# Designing a minibinder for laminin subunit alpha-2

How can a pair of helices cover a surface where oily side chains lie among charges and exposed backbone? Burying nonpolar groups is generally favorable, but polar groups that lose their water need new partners. That is the problem posed by this site on the laminin IV type A domain of human laminin subunit alpha-2.

Target sequence: YWTYGKIQDMSGWYLTDLPGRIRVAPQQDDLDSPQQISISNAEARQALPHSYYWSAPAPYLGNKLPAVGGQLTFTISYDLEEEEEDTERVLQLMIILEGNDLSISTAQDEVYLHPSEEHTNVLLLKEESFTIHGTHFPVRRKEFMTVLANLKRVLLQITYSFGMDAIFRLSSVNLESAVSYPTDGSIAAAVEV

Starting binder, 81 residues: SAYAAILERFLDALEDELLEARDRLRAAAAAARSSSSSSRRRLRRALRRFERLVNQYAAGVADLLDEIEDERRRRRRRSRQ

Folding the sequences together gives this model.
Amino acid sequence: YWTYGKIQDMSGWYLTDLPGRIRVAPQQDDLDSPQQISISNAEARQALPHSYYWSAPAPYLGNKLPAVGGQLTFTISYDLEEEEEDTERVLQLMIILEGNDLSISTAQDEVYLHPSEEHTNVLLLKEESFTIHGTHFPVRRKEFMTVLANLKRVLLQITYSFGMDAIFRLSSVNLESAVSYPTDGSIAAAVEV
Amino acid sequence: SAYAAILERFLDALEDELLEARDRLRAAAAAARSSSSSSRRRLRRALRRFERLVNQYAAGVADLLDEIEDERRRRRRRSRQ
Repeated sequence: YWTYGKIQDMSGWYLTDLPGRIRVAPQQDDLDSPQQISISNAEARQALPHSYYWSAPAPYLGNKLPAVGGQLTFTISYDLEEEEEDTERVLQLMIILEGNDLSISTAQDEVYLHPSEEHTNVLLLKEESFTIHGTHFPVRRKEFMTVLANLKRVLLQITYSFGMDAIFRLSSVNLESAVSYPTDGSIAAAVEV
Repeated sequence: SAYAAILERFLDALEDELLEARDRLRAAAAAARSSSSSSRRRLRRALRRFERLVNQYAAGVADLLDEIEDERRRRRRRSRQ
């Protein structure tokens, strides 16, 4: 069964290194709101390298050609574990898509947030959003479509340079198709036939 | 290899058809807001075509990658001689 709407599933996410050798399960914060996951920087320092990634589970992977021209969105926040001044801190974001022996990435983007402030990042899923990972070479459309024809990993890197203990949160990771359609029963019946 | 070049040209043609089918599906979905039986039929046809092209493209990519890997194996054998 193939969906054209929106994929959002916060179960099964894990933290890893770039080679994929390490798996650390994040915390799920709330029984009533299981769509938010977290890790403290103290826990990350013990179990993960300095550069680590949130890795998406199976619903986001495989043949995602329908997502070409759509978007990937996600919400981040952080809290400081000690009382500190309520000042903006900088986080850097980078997204890596791996598929069919290719790895492509966005440029690093900076986000300025107060503690507890939420930021929703929007990534347009088109070749212009990416370079070949580790280079400045632009991605051609065929390369982009090749990656999405069989996604193996979707990696979110959220980098920070805080000198104090913090907890980092990820929620609402949505993979949205370029095609939207009404949610009424007539559309659902058409999709299933 | 010549076979890999043929596969690449085939995928170029499928790419255009796939993106066109996506645009037609988007248009059909917008039109289906009226919920008429004809708009639902157009939506189903557009969806089936799009799904077929998505699967054909992914299969074509897999075939191309297999041919590239076979060519790499042939090159490594020649360089050892």

All structures and binding changes here are computed predictions, and none is a laboratory measurement. Each mutant is compared with the parent sequence, the best design so far. Residues belong to the binder unless assigned to the target.

## Mutant 1

Q: Consider serine in place of Arg22, tyrosine in place of Phe50 and glutamine in place of Val54. Arg22, in helix 1, hydrogen-bonds to the backbone of target Val68. In helix 2, Phe50 rests on target Tyr4 and Pro66, and Val54 on target Trp2, Leu65 and Pro66. Is the change worth making?

A: Probably not: binding is predicted to fall sharply, and the parent sequence stays. No reliable pose emerges. Shortening a hydrogen-bond donor while adding polar groups to a nonpolar patch could explain this, but the effects cannot be separated.

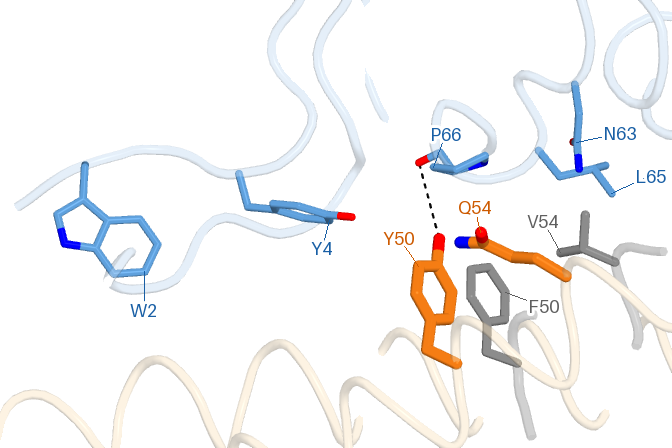
Glutamine in place of Val54 and tyrosine in place of Phe50 (old side chains gray, new ones orange), with target Trp2, Tyr4, Asn63, Leu65 and Pro66 (blue). Each close-up shows one of several predicted models, with close polar atoms joined by dashes; the text counts only contacts that most of the models share.

## Mutant 2

Q: This mutant has isoleucine in place of Leu19, asparagine in place of Ala59 and tyrosine in place of Asp70. Leu19, in helix 1, lies against target Arg141, while the other two, in helix 2, have no lasting contact. Does predicted binding change at all?

A: Yes, it is predicted to weaken greatly, so the mutations are dropped. The binder cannot be placed with confidence. Isoleucine branches near the backbone and may fit poorly, and asparagine may destabilize the helix.

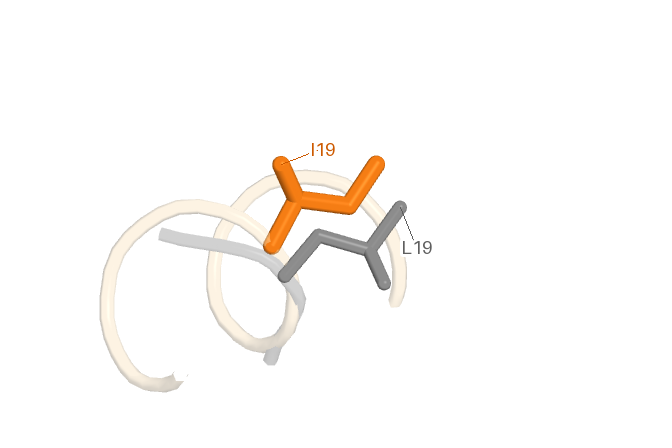
Isoleucine in place of Leu19, with the old binder overlaid on the new pose.

## Mutant 3

Q: Take glutamine in place of Arg33, arginine in place of Leu47 and lysine in place of Glu51. Arg33, in helix 1, grazes target Pro182. In helix 2, Leu47 meets target Tyr4 and Val191, and Glu51 meets target Trp2 and Tyr4. Is the modelled interaction likely to be reinforced?

A: Yes, reinforcement is predicted, and this becomes the parent sequence. Arg47 keeps leucine's partners and adds a backbone hydrogen bond with target Tyr4. Lys51 retains only target Trp2, Gln33 has no steady partner, and Val61 gains target Ala149. Arginine's long stem and polar tip may suit this mixed surface, though its contribution is not isolated.

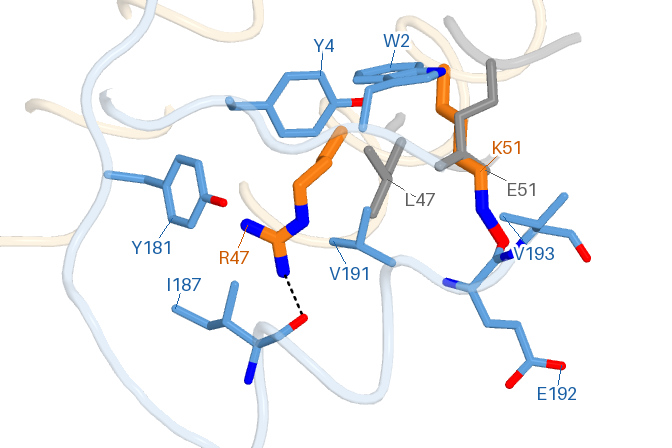
Arginine in place of Leu47 and lysine in place of Glu51, with target residues including Trp2, Tyr4, Val191 and Glu192.

## Mutant 4

Q: Next come tyrosine in place of Arg26 and phenylalanine in place of Leu43. Arg26, in helix 1, touches target Ala178 and hydrogen-bonds to its backbone. Leu43, in helix 2, brushes target Tyr181 and Pro182. In which direction, if any, does predicted binding move?

A: Downward: computed binding deteriorates, and the parent sequence stands. Tyr26 keeps arginine's contacts and adds target Val179, while Phe43 settles against target Tyr181 and Pro182. Ala29, Ala32 and Gln33 also gain contacts, but Glu15 and Leu18 lose target Met145, and Leu25 loses target Tyr4. The rings may tighten one end of the interface at the other's expense.

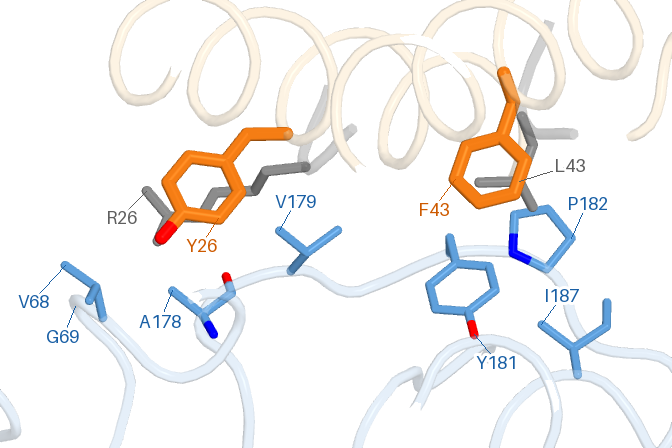
Tyrosine in place of Arg26 and phenylalanine in place of Leu43, with target residues including Ala178, Val179, Tyr181 and Pro182.

## Mutant 5

Q: Helix 2 receives alanine in place of Ser38, proline in place of Asn55 and serine in place of Arg75. Only Asn55 reaches the target, just skimming its Asn63. Is this a stronger or weaker predicted binder than the parent sequence?

A: Neither: it is predicted to be about on par, and is not kept. Pro55 lightly touches target Asn63 and Val193, and the pose shifts. Helix 1 gains contacts with target Lys142 and Gly69, while some packing against target Met145 and Tyr4 disappears. These changes may cancel out.

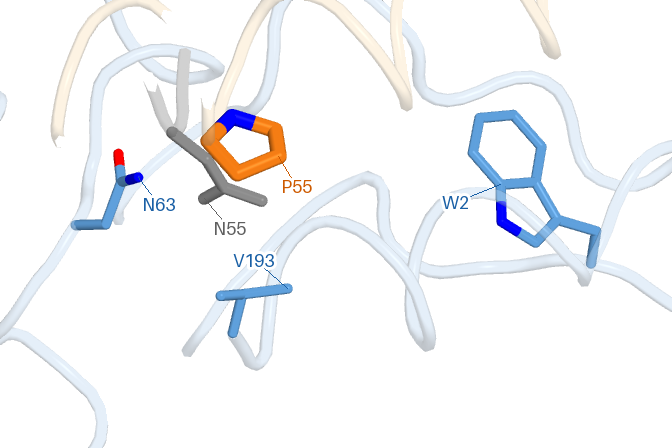
Proline in place of Asn55, with target Trp2, Asn63 and Val193.

## Mutant 6

Q: Consider isoleucine in place of Ala29 and alanine in place of Ser38. Ala29, in helix 1, sits against target Tyr181, while Ser38 has no regular partner. Are these mutations worthwhile?

A: Probably, yes. A gain in binding is predicted, and both are carried forward. Ile29 covers target Ser180 as well as Tyr181, while Ala38 remains unengaged. The larger nonpolar side chain plausibly fills spare room, although alanine could also help by stabilizing helix 2.

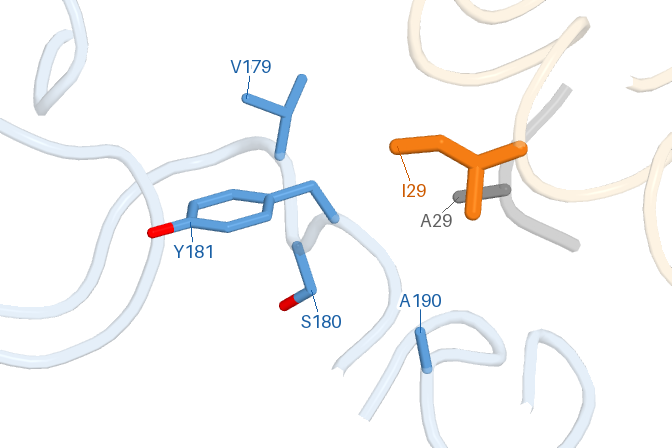
Isoleucine in place of Ala29, with target Val179, Ser180, Tyr181 and Ala190.

## Mutant 7

Q: Helix 2 now gets leucine in place of Arg40, which has no steady contact, and glutamate in place of Lys51, which leans on target Trp2. Does this do anything to predicted binding?

A: Yes, it is predicted to strengthen it, and both mutations enter the parent sequence. Leu40 meets target Ala190, whose backbone now hydrogen-bonds with Arg44. The restored Glu51 packs against and hydrogen-bonds to target Tyr1 and Thr3, while Phe50 loses target Tyr4. Added nonpolar contact, glutamate's hydrogen-bond acceptors, or both may account for the gain.

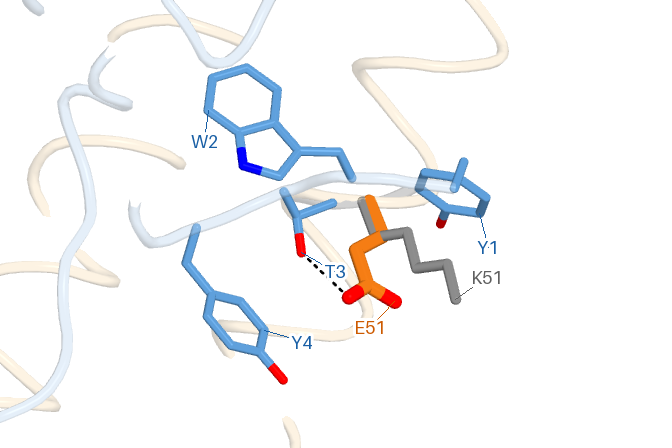
Glutamate in place of Lys51, with target Tyr1, Trp2, Thr3 and Tyr4.

## Mutant 8

Q: Take isoleucine in place of Ala32 and tryptophan in place of Tyr57. Ala32, in helix 1, grazes target Ile187, and Tyr57, in helix 2, lies on target Leu65 and Met145. Is the interaction expected to be reinforced?

A: No, it is predicted to be severely undermined, and neither mutation is kept. There is no dependable pose to inspect. Both replacements are bulkier, so crowding at either position is possible.

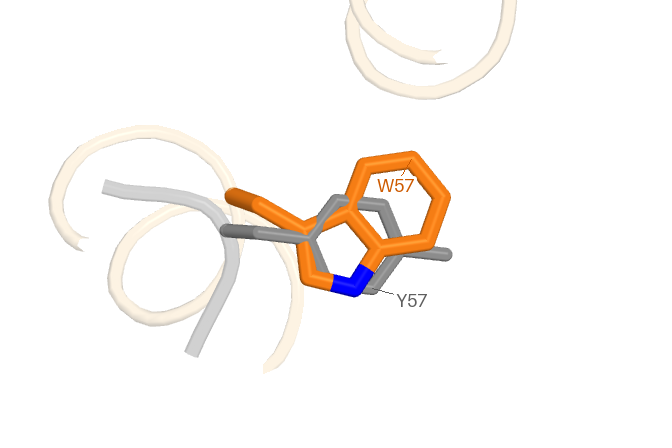
Tryptophan in place of Tyr57, with the old binder superimposed on the new pose.

## Mutant 9

Q: This mutant carries glutamine in place of Glu8 and leucine in place of Arg44. Glu8, in helix 1, brushes target Lys142, and Arg44, in helix 2, hydrogen-bonds to the backbone of target Ala190. Which way, if any, does predicted binding go?

A: Slightly downward in the prediction, so the parent sequence stays. Gln8 still brushes target Lys142, and Leu44 exchanges the hydrogen bond for packing against target Val191. Contacts form with target Ile187 and Tyr181, but Arg47 stops packing against target Val191, and Glu51 loses some of its hold on target Tyr1 and Thr3. The new packing may not quite repay these losses.

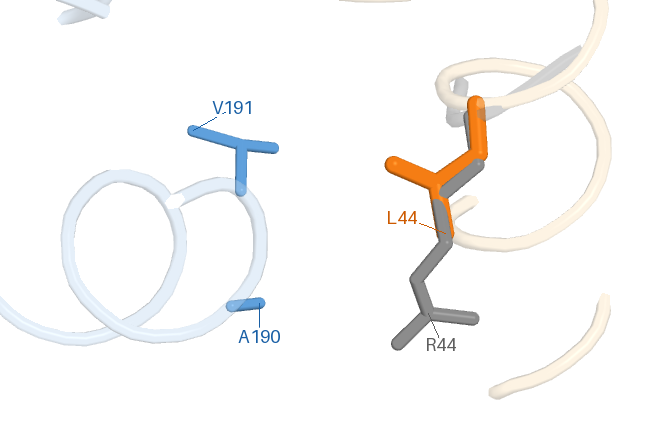
Leucine in place of Arg44, with target Ala190 and Val191.

## Mutant 10

Q: Here the binder has isoleucine in place of Tyr3 in helix 1, glycine in place of Ser35 in the loop, and glutamate in place of Gln56 in helix 2. None of the old residues consistently touches the target. Is predicted binding stronger or weaker?

A: Neither: it is computed to be about level, and the parent sequence is retained. The new residues also stay off the target, which may explain the result. Elsewhere, packing gained on target Trp2 and Ile187 may offset contacts lost by Arg44 and Glu51.

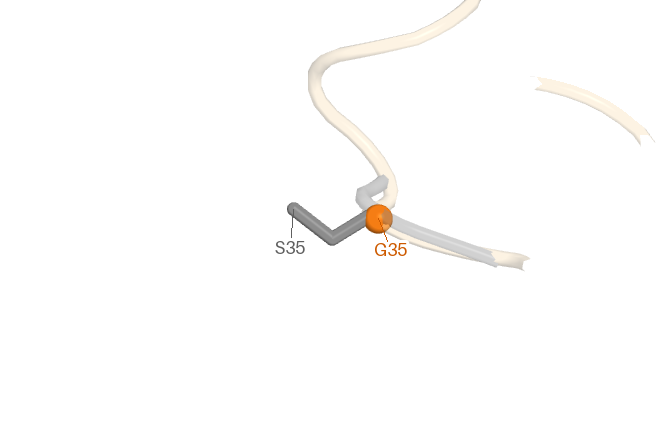
Glycine in place of Ser35, with no target residue near enough to draw.

## Mutant 11

Q: Consider leucine in place of Arg47 and arginine in place of Ser79, both in helix 2. Arg47 now rests on target Val191 and hydrogen-bonds to its backbone, while Ser79 has no steady partner. Is this worth doing?

A: Probably not: a large fall in binding is predicted, and the mutant is set aside. Its pose is too uncertain to interpret. Leucine's side chain cannot hydrogen-bond, which may matter in this sequence, although the starting design docks with leucine here and Arg79 could contribute.

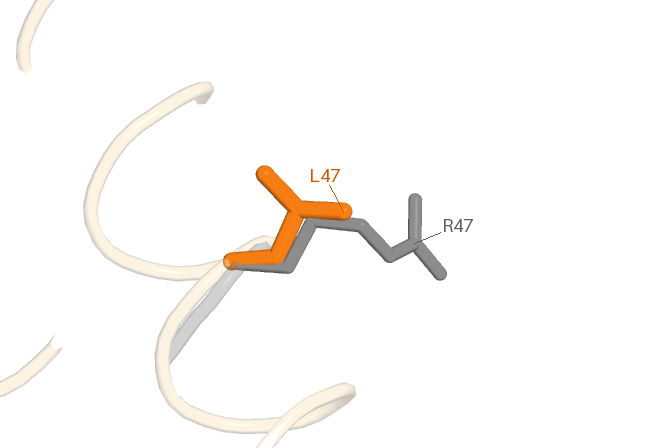
Leucine in place of Arg47, with the old binder laid over the new pose.

## Mutant 12

Q: Helix 2 takes methionine in place of Arg44, tyrosine in place of Val54 and leucine in place of Tyr57. Arg44 hydrogen-bonds to the backbone of target Ala190, Val54 touches target Leu65 and Pro66, and Tyr57 touches target Leu65 and Met145. Is predicted binding affected at all?

A: Yes, it is predicted to be far weaker, so the parent sequence stands. No trustworthy pose is found. Enlarging one side chain and shrinking another may spoil the fit around target Leu65, and methionine cannot replace arginine as a hydrogen-bond donor.

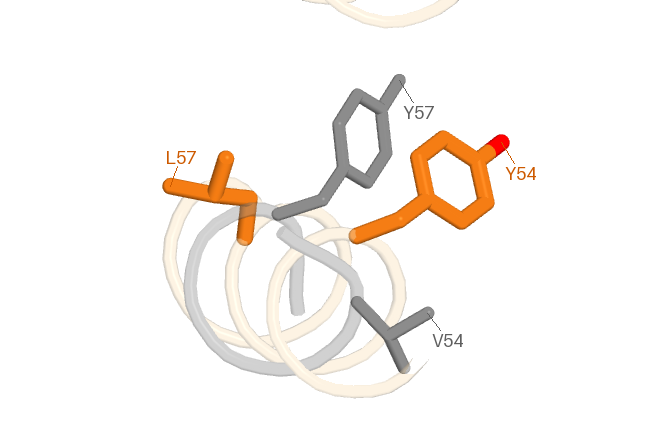
Tyrosine in place of Val54 and leucine in place of Tyr57, with the old binder overlaid on the new pose.

## Mutant 13

Q: Take arginine in place of Ile29 and leucine in place of Arg47. Ile29 now lies against target Tyr181 and Pro182, while Arg47 holds target Val191 through packing and a hydrogen bond. Is this likely to reinforce the modelled interaction?

A: No, it is predicted to undermine it badly, and both mutations are discarded. The binder adopts a different pose in which neither new residue keeps a target contact. A second large loss with leucine at position 47 points toward that mutation, though putting a charge at position 29 may also be costly.

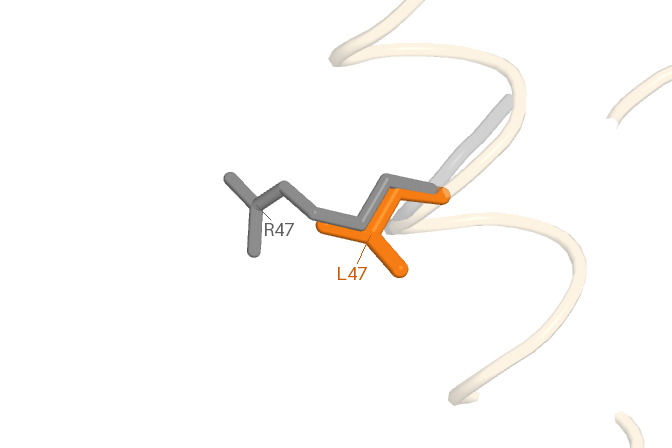
Leucine in place of Arg47, with the old binder superimposed on the new pose.

## Mutant 14

Q: This mutant has proline in place of Asn55 and serine in place of Arg75. Asn55 grazes target Tyr1 and Asn63, and Arg75 has no lasting contact. What is the direction of any predicted change?

A: Upward: computed binding improves, giving a new parent sequence. Pro55 packs against target Tyr1, while Ser75 stays unengaged. Glu51 gives up its packing on target Tyr1 and its contacts with target Thr3, instead touching and hydrogen-bonding to target Tyr4. Proline often strains helices, but its ring can sit well against an aromatic ring. Both mutations also appear in the neutral Mutant 5, so their benefit probably depends on the Ile29, Leu40 or Glu51 acquired since.

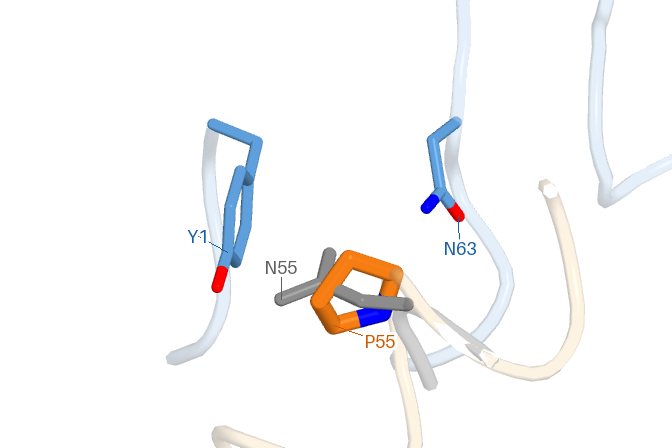
Proline in place of Asn55, with target Tyr1 and Asn63.

## Mutant 15

Q: Consider leucine in place of Asp12 and leucine in place of Phe50. Asp12, in helix 1, forms a salt bridge with target Lys142, and Phe50 nestles among target Thr3, Pro66 and Val179. Is this a stronger or weaker predicted binder?

A: Much weaker, by prediction, and the parent sequence remains. The binder docks differently, with neither leucine steadily touching the target. Losing the charge pair, the broad aromatic ring, or both is the likely cause.

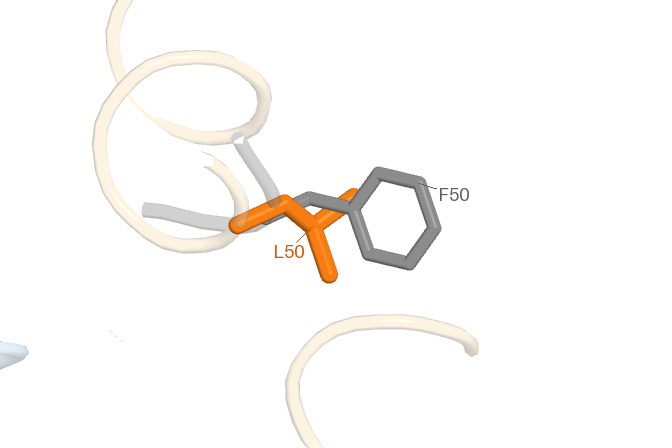
Leucine in place of Phe50, with the old binder laid over the new pose.

## What this target wants

The best design overall is Mutant 14: SAYAAILERFLDALEDELLEARDRLRAAIAAAQSSSSASLRRLRRARRRFERLVPQYAAGVADLLDEIEDERRRSRRRSRQ

It differs from the start by Ile29, Gln33, Ala38, Leu40, Arg47, Pro55 and Ser75. Its predicted binding is far better, and its interface is modelled with confidence.

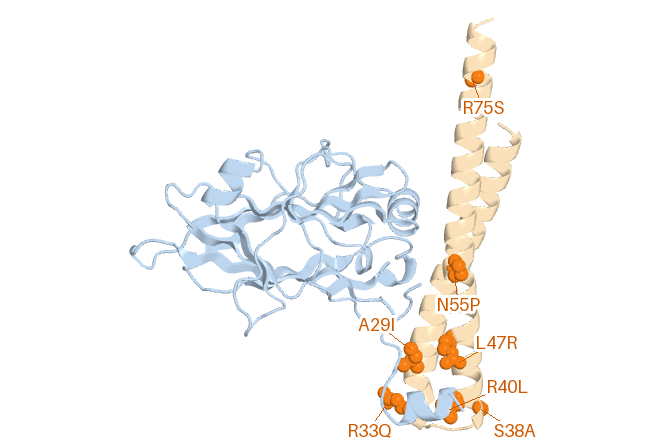
The whole final complex, with the target pale blue, the binder pale orange and side chains that differ from the start as orange spheres.

The predictions favor a closely fitted nonpolar center: aromatic Phe50 and compact Val54 on target Pro66, Leu18 and Tyr57 on target Leu65, and Leu25 on target Tyr4 and Val179. Glu15 and Leu19 extend the packing to target Arg141. Toward the edges, they favor modest nonpolar side chains, with Ile29 on target Tyr181 and Pro182, Leu40 on target Ala190 and, in this sequence, Pro55 on target Tyr1.

They also favor polar side chains with matching partners. Asp12 pairs with target Lys142, Arg22 and Arg26 reach the target's backbone, and Glu51 hydrogen-bonds to target Tyr4. Arg47 does two jobs, packing against target Tyr4 and Val191 while forming a salt bridge with target Glu192.

The predictions argue against resizing the side chains at positions 50, 54 and 57, making 50 and 54 more polar, placing rings at both 26 and 43, or trading the charges at 12 and 47 for leucine. Because every mutant combines mutations, these preferences are firmer for the combinations than for any single residue.